The target is an SH3 domain-containing protein from Streptomycetaceae.

Target sequence: MNNLLRRAAMTAVAAAAAVGLAAEPALAATNPTWIGLSTSHGVGVYSNYYASSSKIAPDLFPANGASVEADCWVAGGYVGNDGDVWYHVTWIYLGTPSQTGFPQPANGWVFGPYVDGAAAFHNGTLPNCNA

Starting minibinder: LALLNLPDDPNLTPRQRERRALILIYEVVREVEQGPRFTRRDIRRAIDRLRREVARAIAGMASGNNRRMHRRILRDAERYLREVERRR

Predicted structure:
Amino acid sequence: MNNLLRRAAMTAVAAAAAVGLAAEPALAATNPTWIGLSTSHGVGVYSNYYASSSKIAPDLFPANGASVEADCWVAGGYVGNDGDVWYHVTWIYLGTPSQTGFPQPANGWVFGPYVDGAAAFHNGTLPNCNA
Amino acid sequence: LALLNLPDDPNLTPRQRERRALILIYEVVREVEQGPRFTRRDIRRAIDRLRREVARAIAGMASGNNRRMHRRILRDAERYLREVERRR
Repeated sequence: MNNLLRRAAMTAVAAAAAVGLAAEPALAATNPTWIGLSTSHGVGVYSNYYASSSKIAPDLFPANGASVEADCWVAGGYVGNDGDVWYHVTWIYLGTPSQTGFPQPANGWVFGPYVDGAAAFHNGTLPNCNA
Repeated sequence: LALLNLPDDPNLTPRQRERRALILIYEVVREVEQGPRFTRRDIRRAIDRLRREVARAIAGMASGNNRRMHRRILRDAERYLREVERRR
């Protein structure tokens, strides 16, 4: 009970924390940011920050106009020669107006270089999940 | 139906209003997808409610990216719901 109320209150407190409290890495979600897919890659949505992890949603495709709402990044598993930056996502949007294309809540991971070339990591848009 | 009648909460912060708008879009679309429980009038009411919630959420957003994305999500949801309405 109190933890569920605290989670709802943390959403409210997270907005208030932007006003008065130092943000924890998990509370960095107080300023989640929608990030469009700007590469040619399809993007898997995974249960953890490794490409070997289970997928938890359909793949996201730039041609469909897919997007994610991300709140932080971590250094996770490497994907080929494209680095190790993964974004934690709180919402996904598959794009293409269909029954499956609308925003869906998520708690998963996407490989940042395939999303936006890791731009949101490089330009400081996303904080480190562990900072 | 219940989602359309959720009371307006004047104490929501801007960030809470952002998340409420997304949750409402998600839940309305999901309920319509699961079956034809909505009448044409219910669908029109849903569209009007989503427009208001997104407009309020956007008013409190600093991020141009987030505003554009919320407008896009609303536009796509509205297009889908109007197609369903026409089939009723």

All structures here are computed, and each effect on binding is predicted by a computational interface score, not measured by experiment.

The first candidate carries N66->G and R72->A, both in the binder's third helix. N66 hydrogen-bonds to the backbone of target P32 and W34, while R72 bonds to the backbone of target G65 and lies against Y93. The candidate ranks far lower than its parent, the starting design, and has no reliable bound position. Neither small side chain can make those bonds, but the two losses cannot be weighed separately.

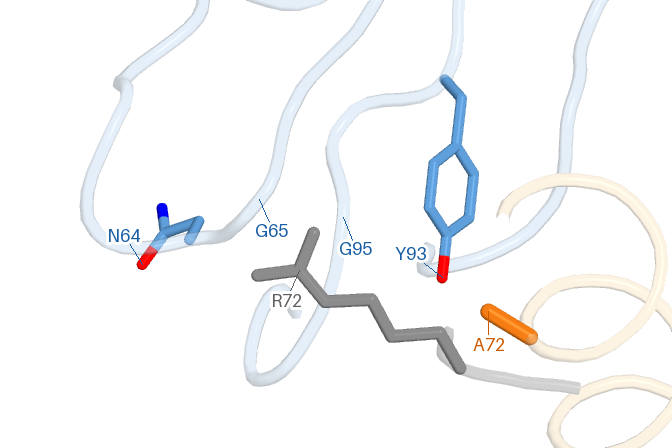
R72->A beside target N64, G65 and Y93, with the old side chain gray, the new one orange and target residues blue. Here and below, any dashes link polar atoms that lie close in one sampled model; some don't hold up in repeat predictions, and the text doesn't count them.

The next pair is I23->E, in the first helix, and N65->E, in the third. I23 rests on target W91, and N65 bonds to the backbone of target W34. Computed binding is essentially unchanged. The binder shifts, E65 only grazes W34, and E23 still meets W91, perhaps through its methylene groups.

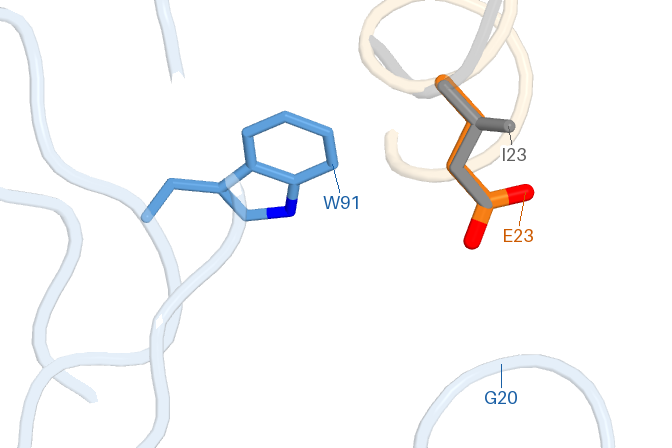
I23->E near target G20 and W91, with the old binder superimposed on the new pose.

L22->V shortens a first-helix side chain that lies against target W34 and W91. With it, D76->L removes a third-helix carboxylate that hydrogen-bonds to target Y93 and touches P97. The calculation strongly disfavors the pair and finds no dependable pose. Valine may fall short of the tryptophans, and leucine cannot accept the tyrosine's hydrogen bond; either could be responsible.

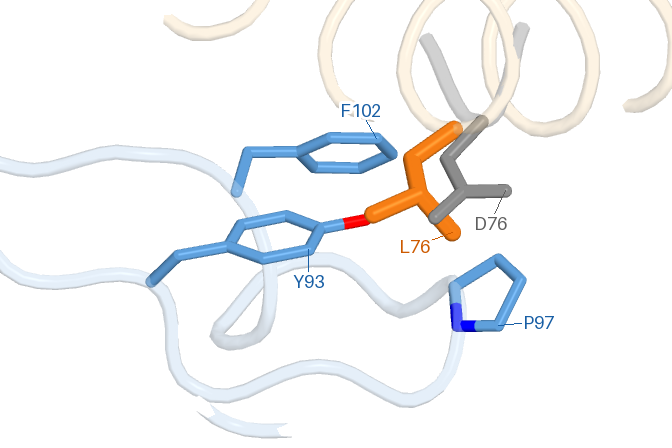
D76->L near target Y93, P97 and F102, with the variant superimposed on the parent's pose.

V29->K and M69->L alter one helix each. V29 contacts target F102, and M69 sits against target W34, S67 and Y93. Computed binding goes up, and this candidate becomes the parent. Both new residues keep the old partners, but the binder settles differently: its L22 reaches target P103, its I25 reaches F102 and its E18 bonds to W34, while its N65 and N66 give up their backbone bonds. Better nonpolar packing may outweigh those bonds, though neither replacement can claim the gain alone.

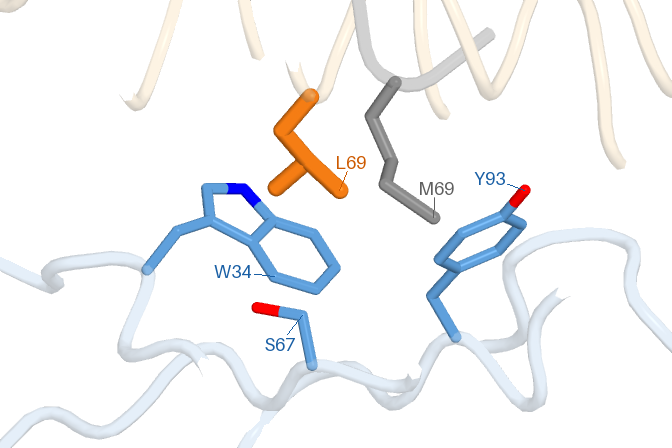
M69->L among target W34, S67 and Y93.

On this parent, R15->E is combined with D76->L. R15, in the first helix, lies against target P32 and bonds to its backbone, and D76 now bonds to target Y93 and T96. The result is far inferior by the score, with no trustworthy pose. D76->L is common to two steep falls, which casts suspicion on it, although reversing the charge at 15 could also be costly.

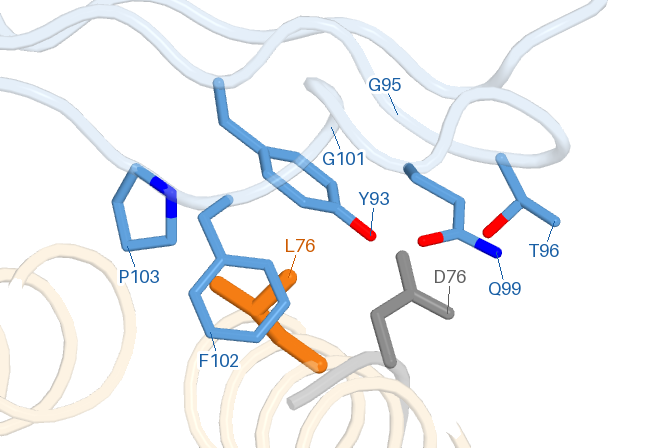
D76->L near target Y93, T96 and F102, with the variant superimposed on the parent's pose.

P36->E changes a binder loop residue with no lasting target contact, and I73->F enlarges a third-helix residue that touches target Y93 and P103. The candidate ranks higher, and both replacements pass into the new parent. E36 makes no steady contact either, but F73 adds target W34 to its partners, so a ring spanning the two aromatic residues is the likelier cause. In the shifted pose, binder R72 bonds to target T96 and binder E18 loses its bond to W34.

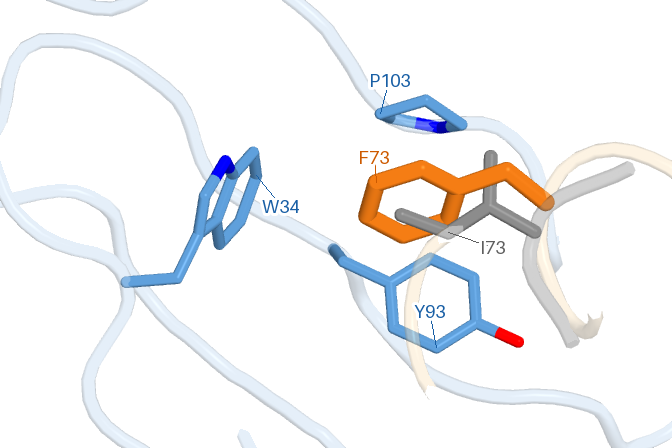
I73->F among target W34, Y93 and P103.

K29->R and F73->Y come next, at residues that contact target F102 and the target's W34, Y93 and P103 cluster, respectively. Computed binding goes down sharply. Yet both keep their partners, R29 adds a bond to the backbone of target Q99, and Y73 adds one to S67. The contacts do not readily explain the fall. Binder L69 does leave target Y93, so the hydroxyl may disturb a close nonpolar fit, but the arginine cannot be excluded.

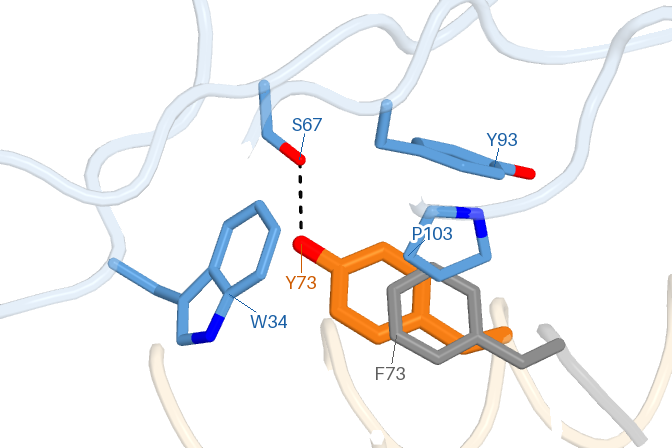
F73->Y with target W34, S67, Y93 and P103.

Two first-helix neighbors change in Y26->W and E27->L. Y26 lies against target W91, Q104 and P105, whereas E27 only brushes target A14. The calculation has no clear preference, and the parent stays. W26 keeps all three partners, suggesting room for a larger ring. L27 meets target V13 and A14 without evident benefit.

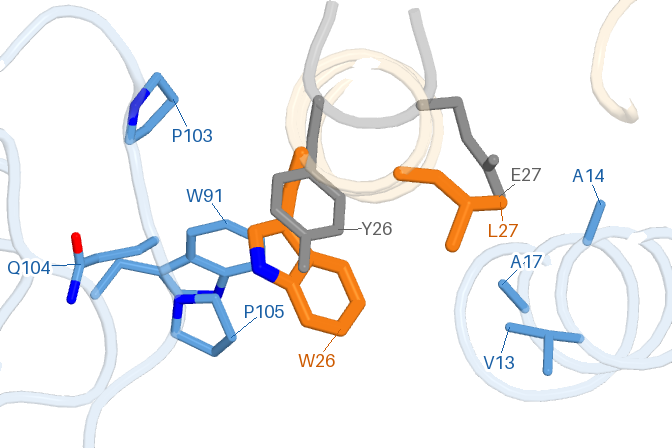
Y26->W and E27->L near target V13, A14, W91, Q104 and P105.

Another candidate joins Y26->E with D76->M. Y26 holds the same three target residues, and D76 bonds to target Y93 while touching G101. It ranks much lower, and its placement on the target is uncertain. A broad ring and a hydrogen-bond acceptor disappear together, and either loss might account for this.

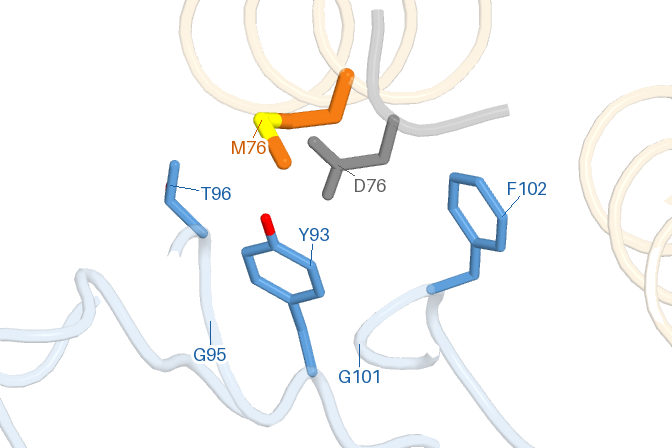
D76->M near target Y93, T96, G101 and F102.

L12->I changes a binder loop residue with no steady contact, while F73->I restores the original side chain in place of the ring against target W34, Y93 and P103. This candidate is inferior by the score. I73 retains Y93 and P103 but misses W34. Since I12 also stays clear of the target, the comparison supports the inference that phenylalanine's reach matters.

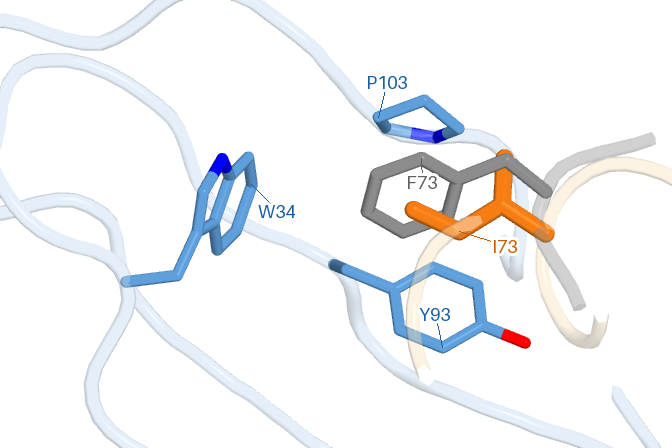
F73->I beside target W34, Y93 and P103.

With K29->W and L69->Q, the residues replaced are the lysine on target F102 and the leucine against target W34, S67 and Y93. The pair is disfavored by the calculation. W29 stays on F102, and Q69 keeps W34 and bonds to S67, but no longer rests on Y93. An amide may be a poor substitute for leucine between aromatic rings, though the bulk of W29 could contribute.

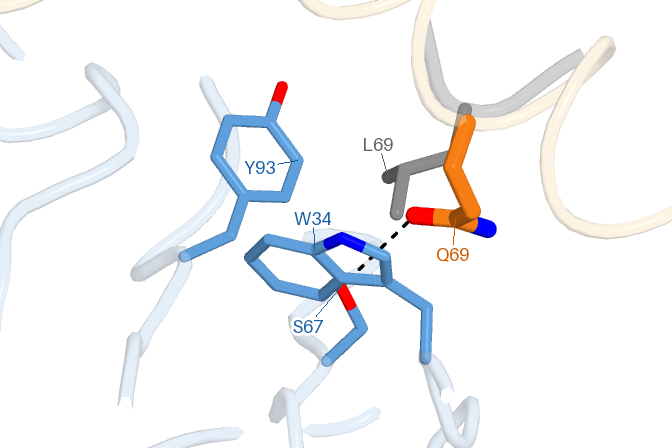
L69->Q among target W34, S67 and Y93.

D9->P, at a binder loop position without steady contact, accompanies R72->N. In this parent R72 bonds to target T96 and the backbone of N64. The ranking hardly moves, and the parent is retained. N72 loses both bonds and merely skims target Y93. The arginine therefore seems dispensable here, which cautions against blaming it alone for the first candidate's result.

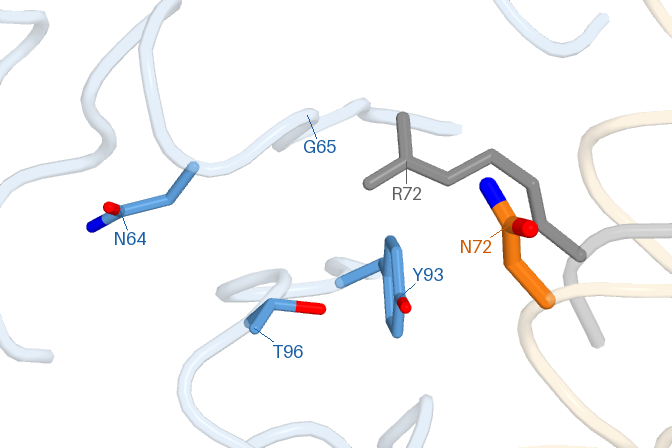
R72->N near target N64, G65, Y93 and T96.

Y26->R and K29->L replace the ring on target W91, Q104 and P105 and the lysine on target F102. Computed binding drops steeply. Both new side chains keep those partners, but the binder moves: its I25 and A77 leave F102, and its R72 loses target T96. A flexible, charged arginine may not seat the helix as an aromatic ring does.

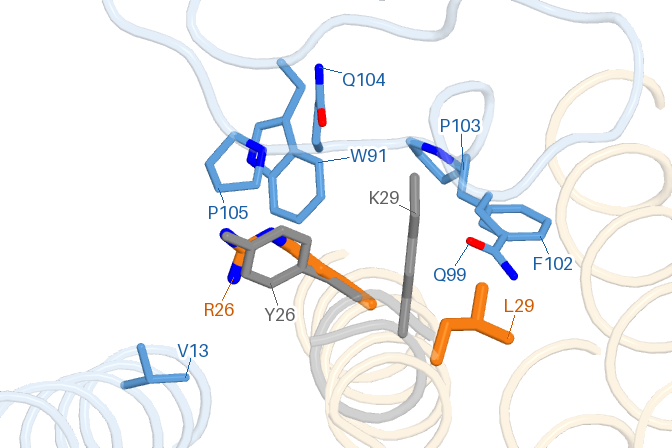
Y26->R and K29->L near target W91, F102, Q104 and P105.

K29->L is then paired with R75->Q, at a third-helix residue that only glances off target T96. The candidate is level with the parent by the score and is not carried forward. Q75 has no steady contact, L29 stays on target F102, and binder I25 and A77 again leave that ring. Because the same leucine and these same losses are tolerated here, Y26->R is the probable cause of the preceding fall.

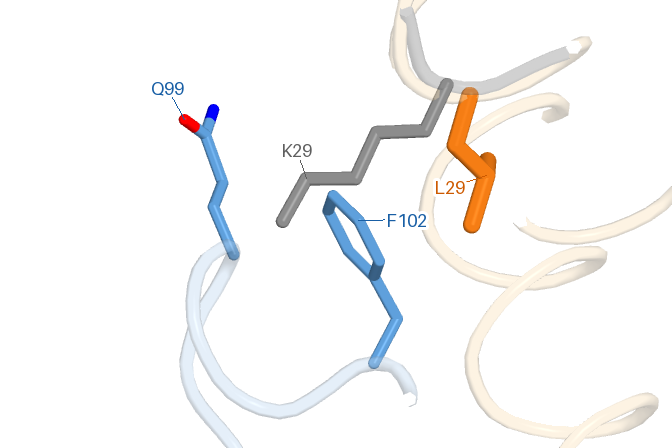
K29->L beside target Q99 and F102.

E27->Q alters the residue at the fringe of target A14, and F73->L replaces the ring against target W34, Y93 and P103. The candidate ranks lower. Q27 makes no lasting contact, while L73, like isoleucine, keeps Y93 and P103 but fails to reach W34. Hydrophobicity alone appears insufficient at 73.

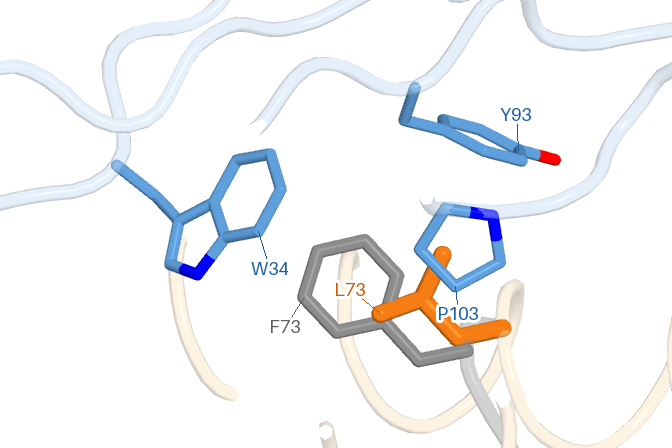
F73->L beside target W34, Y93 and P103.

L22->A and Y80->V each trim a side chain. L22 contacts target W34, W91 and P103, and Y80, in the third helix, lies on target F102. Computed binding goes down. A22 retains only W91, whereas V80 still touches F102. The lost reach at 22 is the more visible explanation, but the smaller surface at 80 may share the cost.

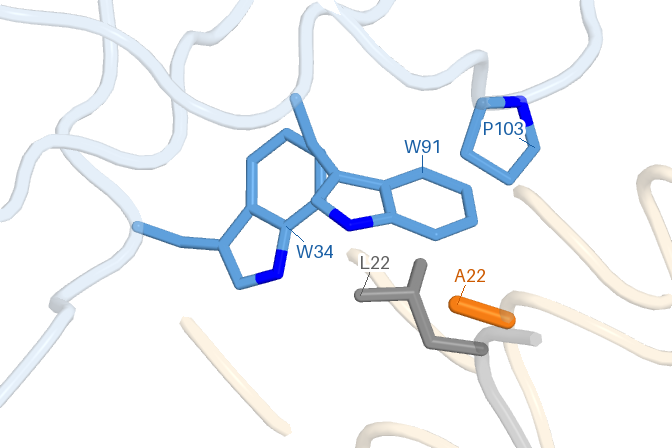
L22->A beside target W34, W91 and P103.

The best design overall carries V29->K, P36->E, M69->L and I73->F. It ranks far higher than the starting design, and its interface is predicted with confidence.

Final sequence: LALLNLPDDPNLTPRQRERRALILIYEVKREVEQGERFTRRDIRRAIDRLRREVARAIAGMASGNNRRLHRRFLRDAERYLREVERRR

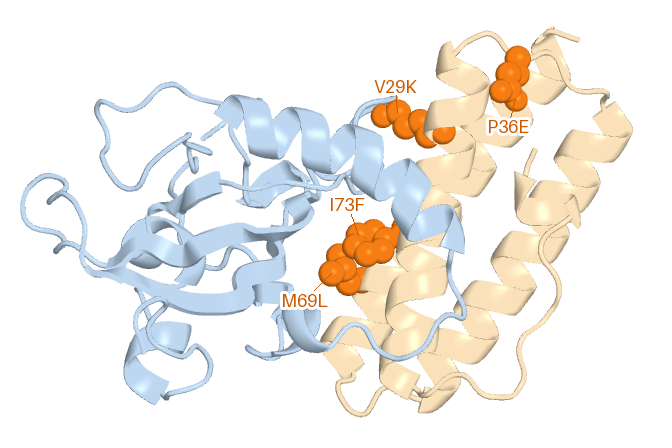
The final complex, with the target pale blue, the binder pale orange and the side chains that differ from the start as orange spheres.

The predictions favor a binder whose first and third helices cover the target's W34, W91, Y93, F102 and P103 with well-fitted nonpolar surfaces. On the binder, the clearest preference is phenylalanine at 73, where it reaches target W34 as well as Y93 and P103. Leucine suits 22 and 69, and position 26 appears to need an aromatic ring, tyrosine or tryptophan, against target W91, Q104 and P105. Aspartate at 76, bonded to target Y93, is worth keeping: every candidate without it falls steeply, although each has a second replacement. Binder I25, K29, A77 and Y80 surround target F102, with leucine also tolerated at 29. Binder R19 forms a salt bridge with target E69, but its value is untested.

Binder positions 23, 27, 65, 72 and 75 seem more forgiving. The calculations argue against charge at 26, nonpolar substitutes at 76, smaller side chains at 22 and 73, and polar groups at 69 and 73, always on the evidence of paired replacements. Both candidates that add a hydrogen bond to target S67 rank lower, so such a bond is no reason to give up packing on this aromatic surface.